Engineer: The target is a DUF2969 domain-containing protein from Lactococcus, possibly just one domain of it: MSKKKDTELEIIDTADGAVIKSGKKTIAEIKEKSGNFVIVFSGKEIATVTSFEAALEEAIMAYNLSI

The starting binder is a nanobody: DVQLVESGGGLVQAGGSLRLSCAASGFISSVNPMYWGRQAPGKGREWVSDINSDGSYIYYASSVKGRFTISRDNAKNTLYLQMNNLKPEDTALYYCVKVDLINRRLLKEVWGQGTQVTVSS

A model of the two together, with the target as the first chain:
């Protein structure tokens, strides 16, 4: 299998956090809530963390697992 | 600026063990997940294991779970892969990858050159 993985994911700011995209596809959302950050992956909240950087790491790890 | 150098590969008999290292040099960002991948001759790349910046989240591919252990030593900026009970199908070029965050806008992978693991039957 030589599926080409995108080596670049874009982070786009939103009113309440960010979305993470691979090309035109949204792969994850990060929503700031009461000083915490909720990660939504495939329509499901998968984690809540206390920093935006930790939320990015959770989203990256979830994305890697899905492919 | 960031450079990843893998080591610890070699020739080993089936059932044996190897420990791979990946030394990172240069600047370390606050978003610093790393992972091991491998590529066997004539095959596509395969994910092996991932670890987040502080080691609190770890993943293994089903083909290696229970046999391989990923770890990191952030004081030495070094990623490890302990490989036990090696099988001929583990033969591959093993490489480490670091994800860089650029200006809070772009996640970009940085790749090492790889270290060869050959498991003889």
């Amino acid at each position: 299998m030589s599926k080409k993985k995108d080596t670049e994911l874009e982070i786009i700011d939103t009113a309440d956090g960010a979305v993470i995209k691979s090309g035109k596809k949204t792969i994850a959302e990060i929503k700031e809530k009461s000083g915490n950050f909720v990660i939504v992956f495939s329509g499901k909240e998968i984690a809540t963390v206390t920093s935006f950087e930790a939320a990015l790491e959770e989203a990256i790890m979830a994305y890697n697992l899905s492919i | 600026d960031v450079q990843l150098v893998e080591s610890g590969g070699g020739l080993v008999q089936a059932g044996g063990s190897l420990r791979l290292s990946c030394a990172a040099s240069g600047f370390i960002s606050s978003v610093n997940p790393m992972y091991w991948g491998r590529q066997a001759p004539g095959k596509g790349r395969e994910w092996v294991s991932d670890i987040n910046s502080d080691g609190s989240y770890i993943y293994y591919a089903s083909s290696v779970k229970g046999r391989f252990t990923i770890s990191r030593d952030n004081a030495k900026n070094t990623l490890y892969l302990q490989m036990n009970n090696l099988k001929p199908e583990d033969t591959a070029l093993y490489y480490c990858v670091k994800v860089d965050l650029i200006n809070r806008r772009l996640l970009k992978e940085v790749w090492g050159q790889g270290t060869q693991v050959t498991v003889s039957s």

How does it sit on the target?

Analyst: It has no reliable predicted placement. All structures and binding changes here are computed from modelled interfaces, not measured. Numbering runs sequentially along each chain, without an antibody scheme.

Engineer: Binder V31, in CDR1, has no dependable contacts yet. Gain, loss or no change from V31→F?

Analyst: A large predicted gain, and the mutation is carried forward. The binder now settles with F31 against the target's helical residues E53, L56, E57 and I60. The ring probably covers nonpolar surface that valine cannot span.

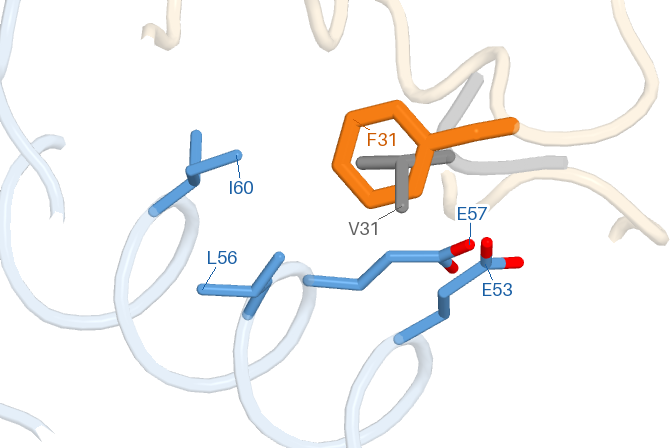
V31→F, with the old side chain gray, the new one orange, and target E53, L56, E57 and I60 blue. Each close-up shows one of several predicted models, with close polar atoms joined by dashes; the discussion ignores those that don't recur across predictions.

Engineer: N52 in CDR2 rests on target M61. What would you expect from N52→R?

Analyst: Expect stronger binding, probably, so this becomes the best design so far. R52 forms a salt bridge with target E58, suggesting that a long, positive side chain suits this acidic patch.

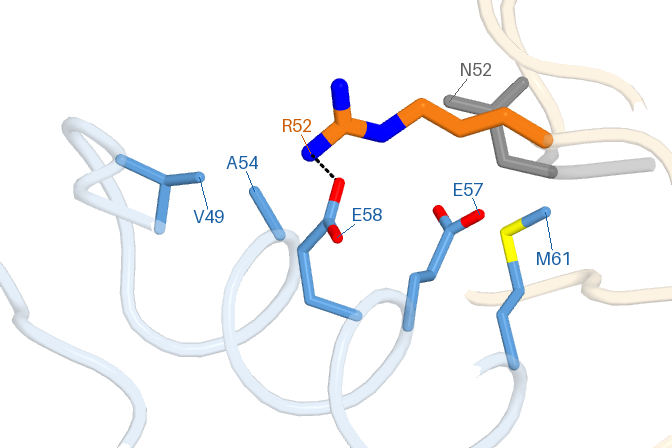
N52→R near target E57, E58 and M61.

Engineer: In CDR3, V99 touches target I60 and K108 touches target E8. Are V99→W and K108→N together expected to enhance or reduce affinity?

Analyst: They are expected to reduce it sharply. W99 reaches target T7 and L9 as well as I60, and N108 stays against E8, but binder L107 loses target L56 and I60, and binder Y35 loses its hydrogen bond to target K5. Tryptophan may crowd its neighbours, though neither mutation is isolated.

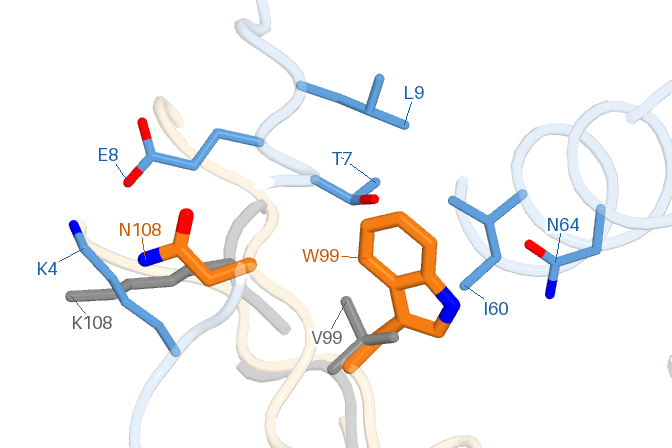
V99→W and K108→N near target T7, E8, L9 and I60.

Engineer: R105 in CDR3 makes a backbone-to-backbone hydrogen bond with target I11. Does the R105→T variant show enhanced affinity over the best design so far?

Analyst: No, predicted affinity is comparable, and R105 stays. Threonine makes the same main-chain bond, which probably depends little on the side chain.

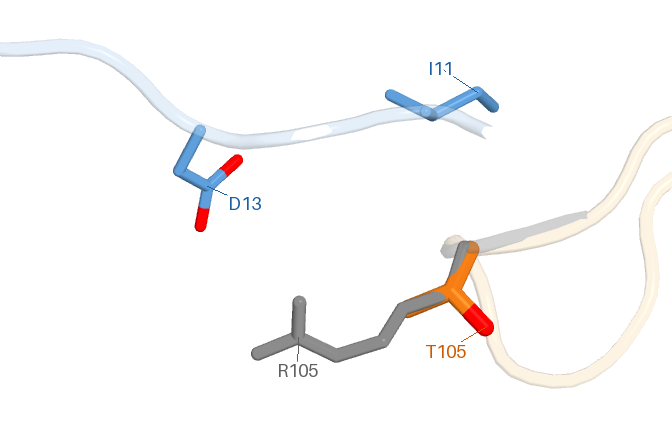
R105→T beside target I11 and D13.

Engineer: P33 in CDR1 lies against target E57. Give me a call on P33→L: keep, cut, or indifferent?

Analyst: Cut; predicted binding worsens. Leucine adds target I60 and M61, and binder R52 gains a salt bridge to target E57, while binder E109 stops packing against target K5. These contacts don't readily explain the loss. Proline's rigidity may help shape the loop.

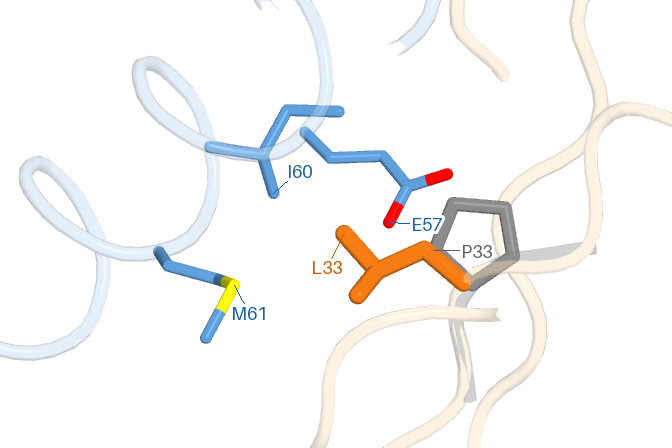
P33→L beside target E57, I60 and M61.

Engineer: L107 in CDR3 pairs its backbone with target L9 and nestles among L9, I11, L56 and I60. Gain, loss or no change from L107→F?

Analyst: A large predicted loss. The binder can no longer be placed with confidence. Phenylalanine is also hydrophobic, so its size or shape likely fits poorly between the target's strand and helix.

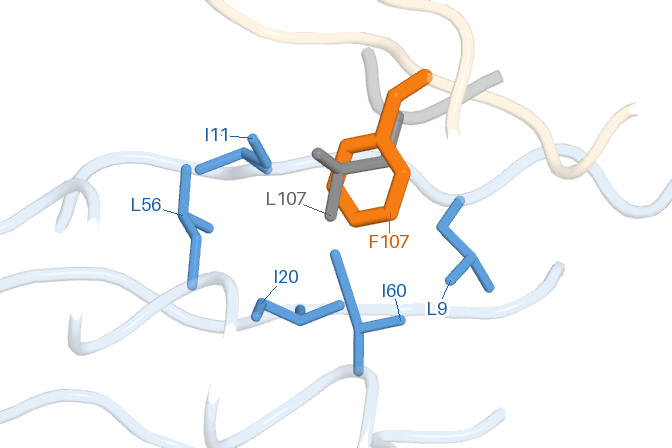
L107→F among target L9, I11, I20, L56 and I60.

Engineer: Binder F31 touches target E53, L56 and I60, and binder R52 pairs with target E58. What would you expect from F31→V with R52→S?

Analyst: Expect much weaker binding. No reliable pose remains. Restoring the starting valine is a plausible cause, but this variant cannot separate the two mutations.

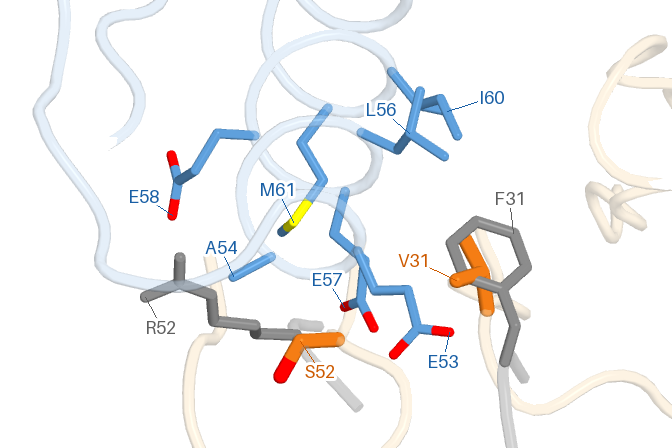
F31→V and R52→S near target E53, L56, E58 and I60.

Engineer: Take binder F31 alone, with those same contacts. Is F31→A expected to be affinity-enhancing or affinity-reducing?

Analyst: It is expected to be strongly reducing. The placement becomes uncertain even with R52 present. Since alanine and valine both fare poorly, this position appears to need a large side chain as an anchor.

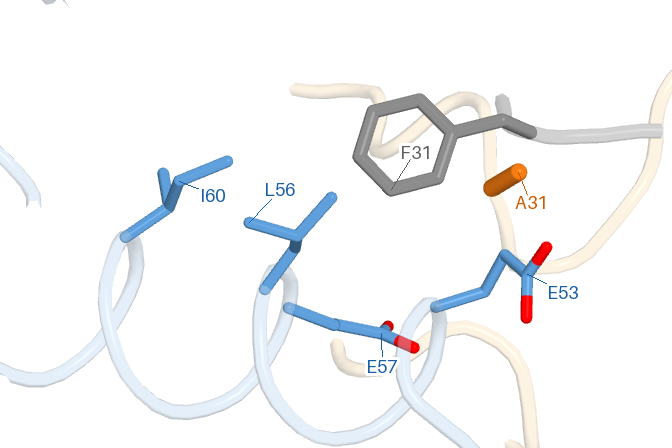
F31→A beside target E53, L56, E57 and I60.

Engineer: In CDR2, R52 bridges to target E58, while Y57 only grazes target M61. Does combining R52→S and Y57→R enhance affinity over the best design so far?

Analyst: Yes, predicted affinity is enhanced, and both are carried forward with F31. Binder R57 takes over the salt bridge and also lies against target E58, while S52 just brushes target E57 and M61. Binder E109 loses its packing against target K5. Position 57 may present the charge better, though the gain belongs to the pair.

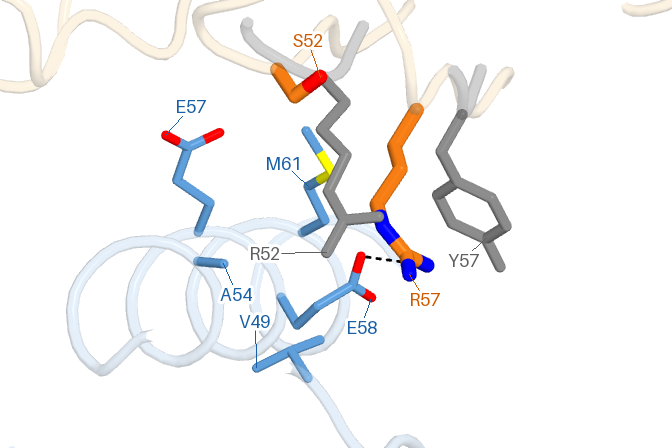
R52→S and Y57→R near target E57, E58 and M61.

Engineer: D50 in CDR2 touches target M61 and hydrogen-bonds to N64. Your call on D50→E: keep, cut, or indifferent?

Analyst: Cut; modelled binding worsens. Glutamate keeps both interactions, so the contacts leave this unexplained. Its extra length may be awkward to accommodate.

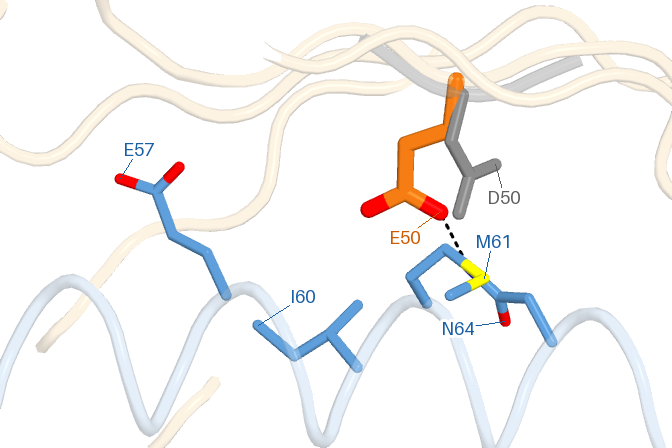
D50→E beside target M61 and N64.

Engineer: Y59 in CDR2 hydrogen-bonds to target E58 and leans on M61. Gain, loss or no change from Y59→R?

Analyst: A predicted loss. R59 forms a salt bridge with target E58 and touches M61 and L65. However, binder D50 loses its bond to target N64, and binder R104 leaves target F52. With binder R57 already pairing with that glutamate, another arginine may add too little to offset the disturbance.

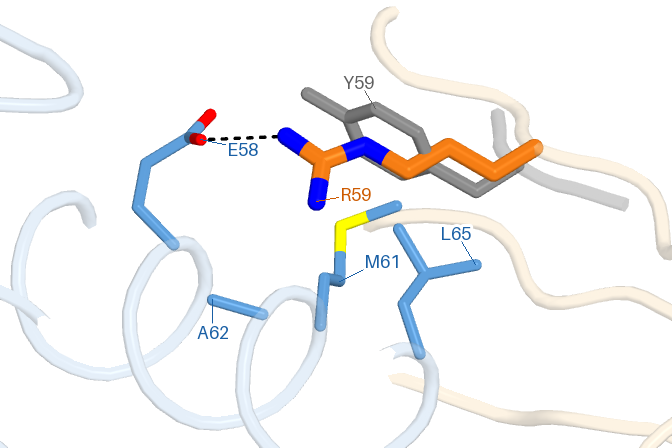
Y59→R near target E58, M61 and L65.

Engineer: Binder F31 covers target E53, L56, E57 and I60, and binder D50 meets target M61 and N64. What would you expect from F31→Y with D50→Q?

Analyst: Expect weaker binding, likely. Y31 hydrogen-bonds to the backbone of target E53 but gives up E57 and I60. Q50 trades its old contacts for a bond to the backbone of target E57. Among other shifts, binder S53 loses its bonds to target E57. The new bonds seem not to repay those losses, but neither mutation can be singled out.

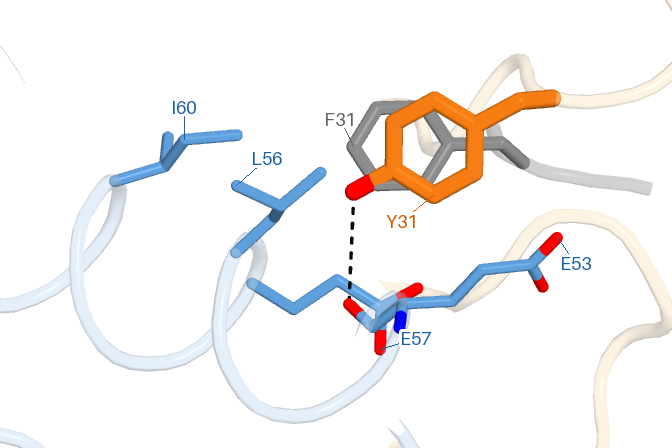
F31→Y beside target E53, L56, E57 and I60.

Engineer: Binder L107 sits among target L9, I11, L56 and I60. Is L107→D expected to enhance or reduce affinity?

Analyst: It is expected to reduce it greatly. The pose shifts, leaving D107 against target K5 and T7, with a hydrogen bond to T7. Binder R104 replaces R105 as the backbone partner of target I11. A charge is costly to bury, which probably drives this slip in strand pairing.

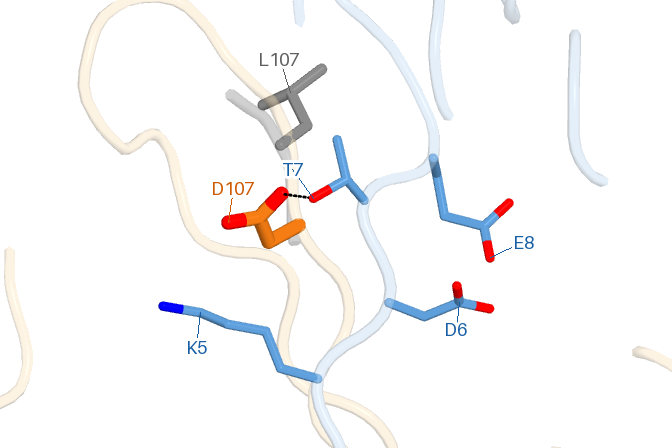
L107→D near target K5, D6, T7 and E8, with the old binder laid onto the new pose.

Engineer: S53 in CDR2 hydrogen-bonds to target E57 through both backbone and side chain. Does S53→N enhance affinity over the best design so far?

Analyst: No, predicted affinity is diminished. Asparagine loses both bonds and hardly meets target E57. Serine's short side chain probably lets its hydroxyl and backbone engage the glutamate together.

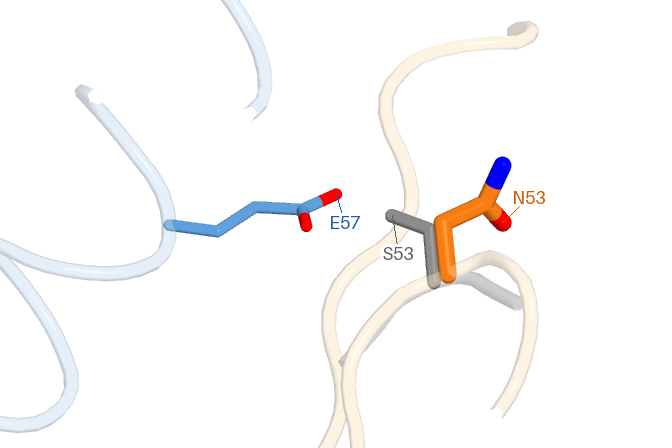
S53→N beside target E57.

Engineer: Back to binder L107, between target L9 and I11 and the helix's L56 and I60. Give me a call on L107→N: keep, cut, or indifferent?

Analyst: Cut; computed binding is far worse. The pose moves again, with N107 only skimming target T7 and E8, and binder R104 pairing with target I11. Asparagine is neutral, so charge alone cannot explain this position. Taken with aspartate and phenylalanine, it suggests a need for both leucine's nonpolar character and its shape.

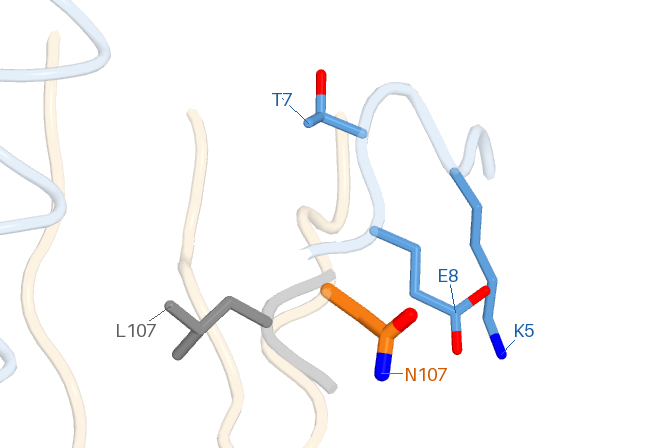
L107→N near target K5, T7 and E8, with the old binder overlaid on the new pose.

Engineer: Y35 in CDR1 hydrogen-bonds to target K5 and rests against N64. Gain, loss or no change from Y35→I?

Analyst: A large predicted loss. Isoleucine lacks the bond and scarcely reaches target N64. Binder D50 also loses its bond to N64, and binder R104 its contact with target F52. Tyrosine's reach and hydroxyl probably link the target's loop and helix.

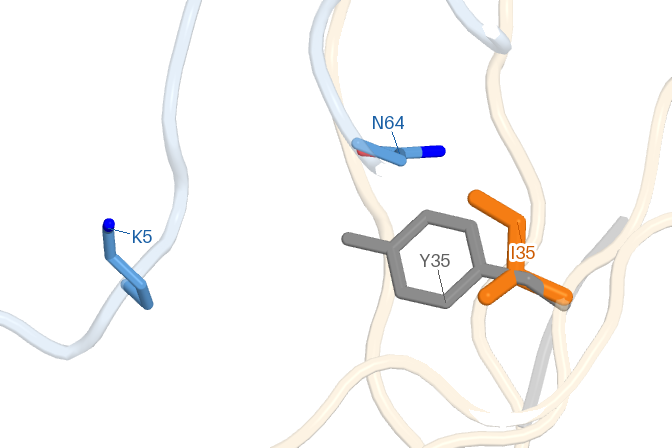
Y35→I near target K5 and N64.

Engineer: Binder Y59 still bonds to target E58 and touches M61. What would you expect from Y59→E?

Analyst: Expect roughly unchanged binding, so Y59 stays. E59 keeps target M61 but loses the hydrogen bond. Binder R57 shifts its packing from target E58 to M61, and binder R104 leaves target F52. The tyrosine's bond seems dispensable, and simple charge matching does not explain why glutamate fares better than arginine here.

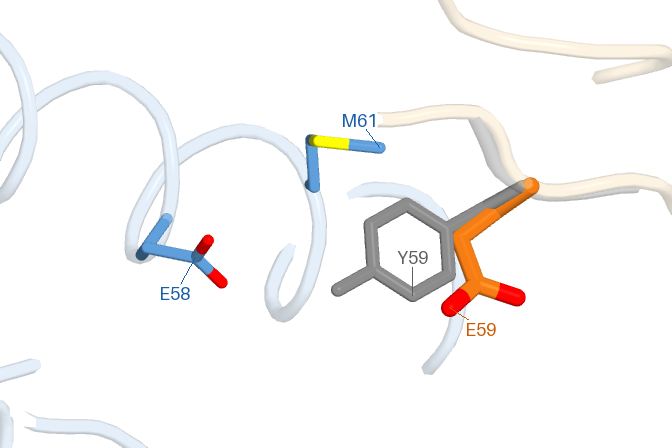
Y59→E beside target E58 and M61.

Engineer: Binder P33 touches target E57. E109 in CDR3 forms a salt bridge with target K5, and meets T7 through packing and a backbone bond. Are P33→L and E109→K together expected to enhance or reduce affinity?

Analyst: They are expected to reduce it. L33 again adds target I60 and M61, while binder V99 loses I60. K109 keeps target T7 but forfeits the salt bridge. Like charges may repel, but P33→L is unfavorable alone in an earlier design, so the lysine's share is unclear.

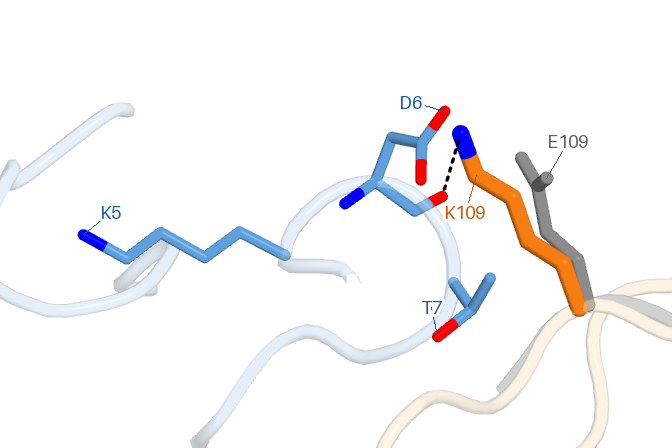
E109→K beside target K5, D6 and T7.

Engineer: Which design comes out best overall?

Analyst: The one carrying V31→F, N52→S and Y57→R relative to the start. It has a confidently modelled interface and far better predicted binding: DVQLVESGGGLVQAGGSLRLSCAASGFISSFNPMYWGRQAPGKGREWVSDISSDGSRIYYASSVKGRFTISRDNAKNTLYLQMNNLKPEDTALYYCVKVDLINRRLLKEVWGQGTQVTVSS

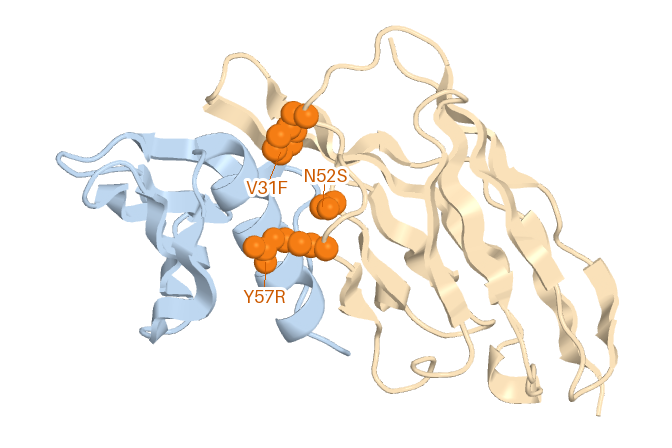
The final complex, with the target pale blue, the binder pale orange, and side chains that differ from the start as orange spheres.

Engineer: What does this target want from a binder?

Analyst: The predictions favor two well-fitted hydrophobic anchors: phenylalanine at binder position 31, against target L56 and I60, and leucine at 107, between those residues and target L9 and I11. Around that leucine, CDR3 pairs its backbone with target T7, L9 and I11.

They also favor polar groups with suitable reach. Binder Y35 spans target K5 and N64, the short D50 bonds to N64, and the small S53 holds target E57. An arginine facing target E58 is favored, most of all at binder position 57 with serine at 52. Proline is preferred to leucine at 33, while 105 tolerates threonine and 59 tolerates glutamate.

The predictions argue against shrinking binder residue 31, putting a polar or aromatic side chain at 107, removing the tyrosine at 35, lengthening 50 or 53, or adding another arginine at 59. They also disfavor tryptophan at 99 combined with asparagine at 108, where new contacts come at the expense of the leucine anchor.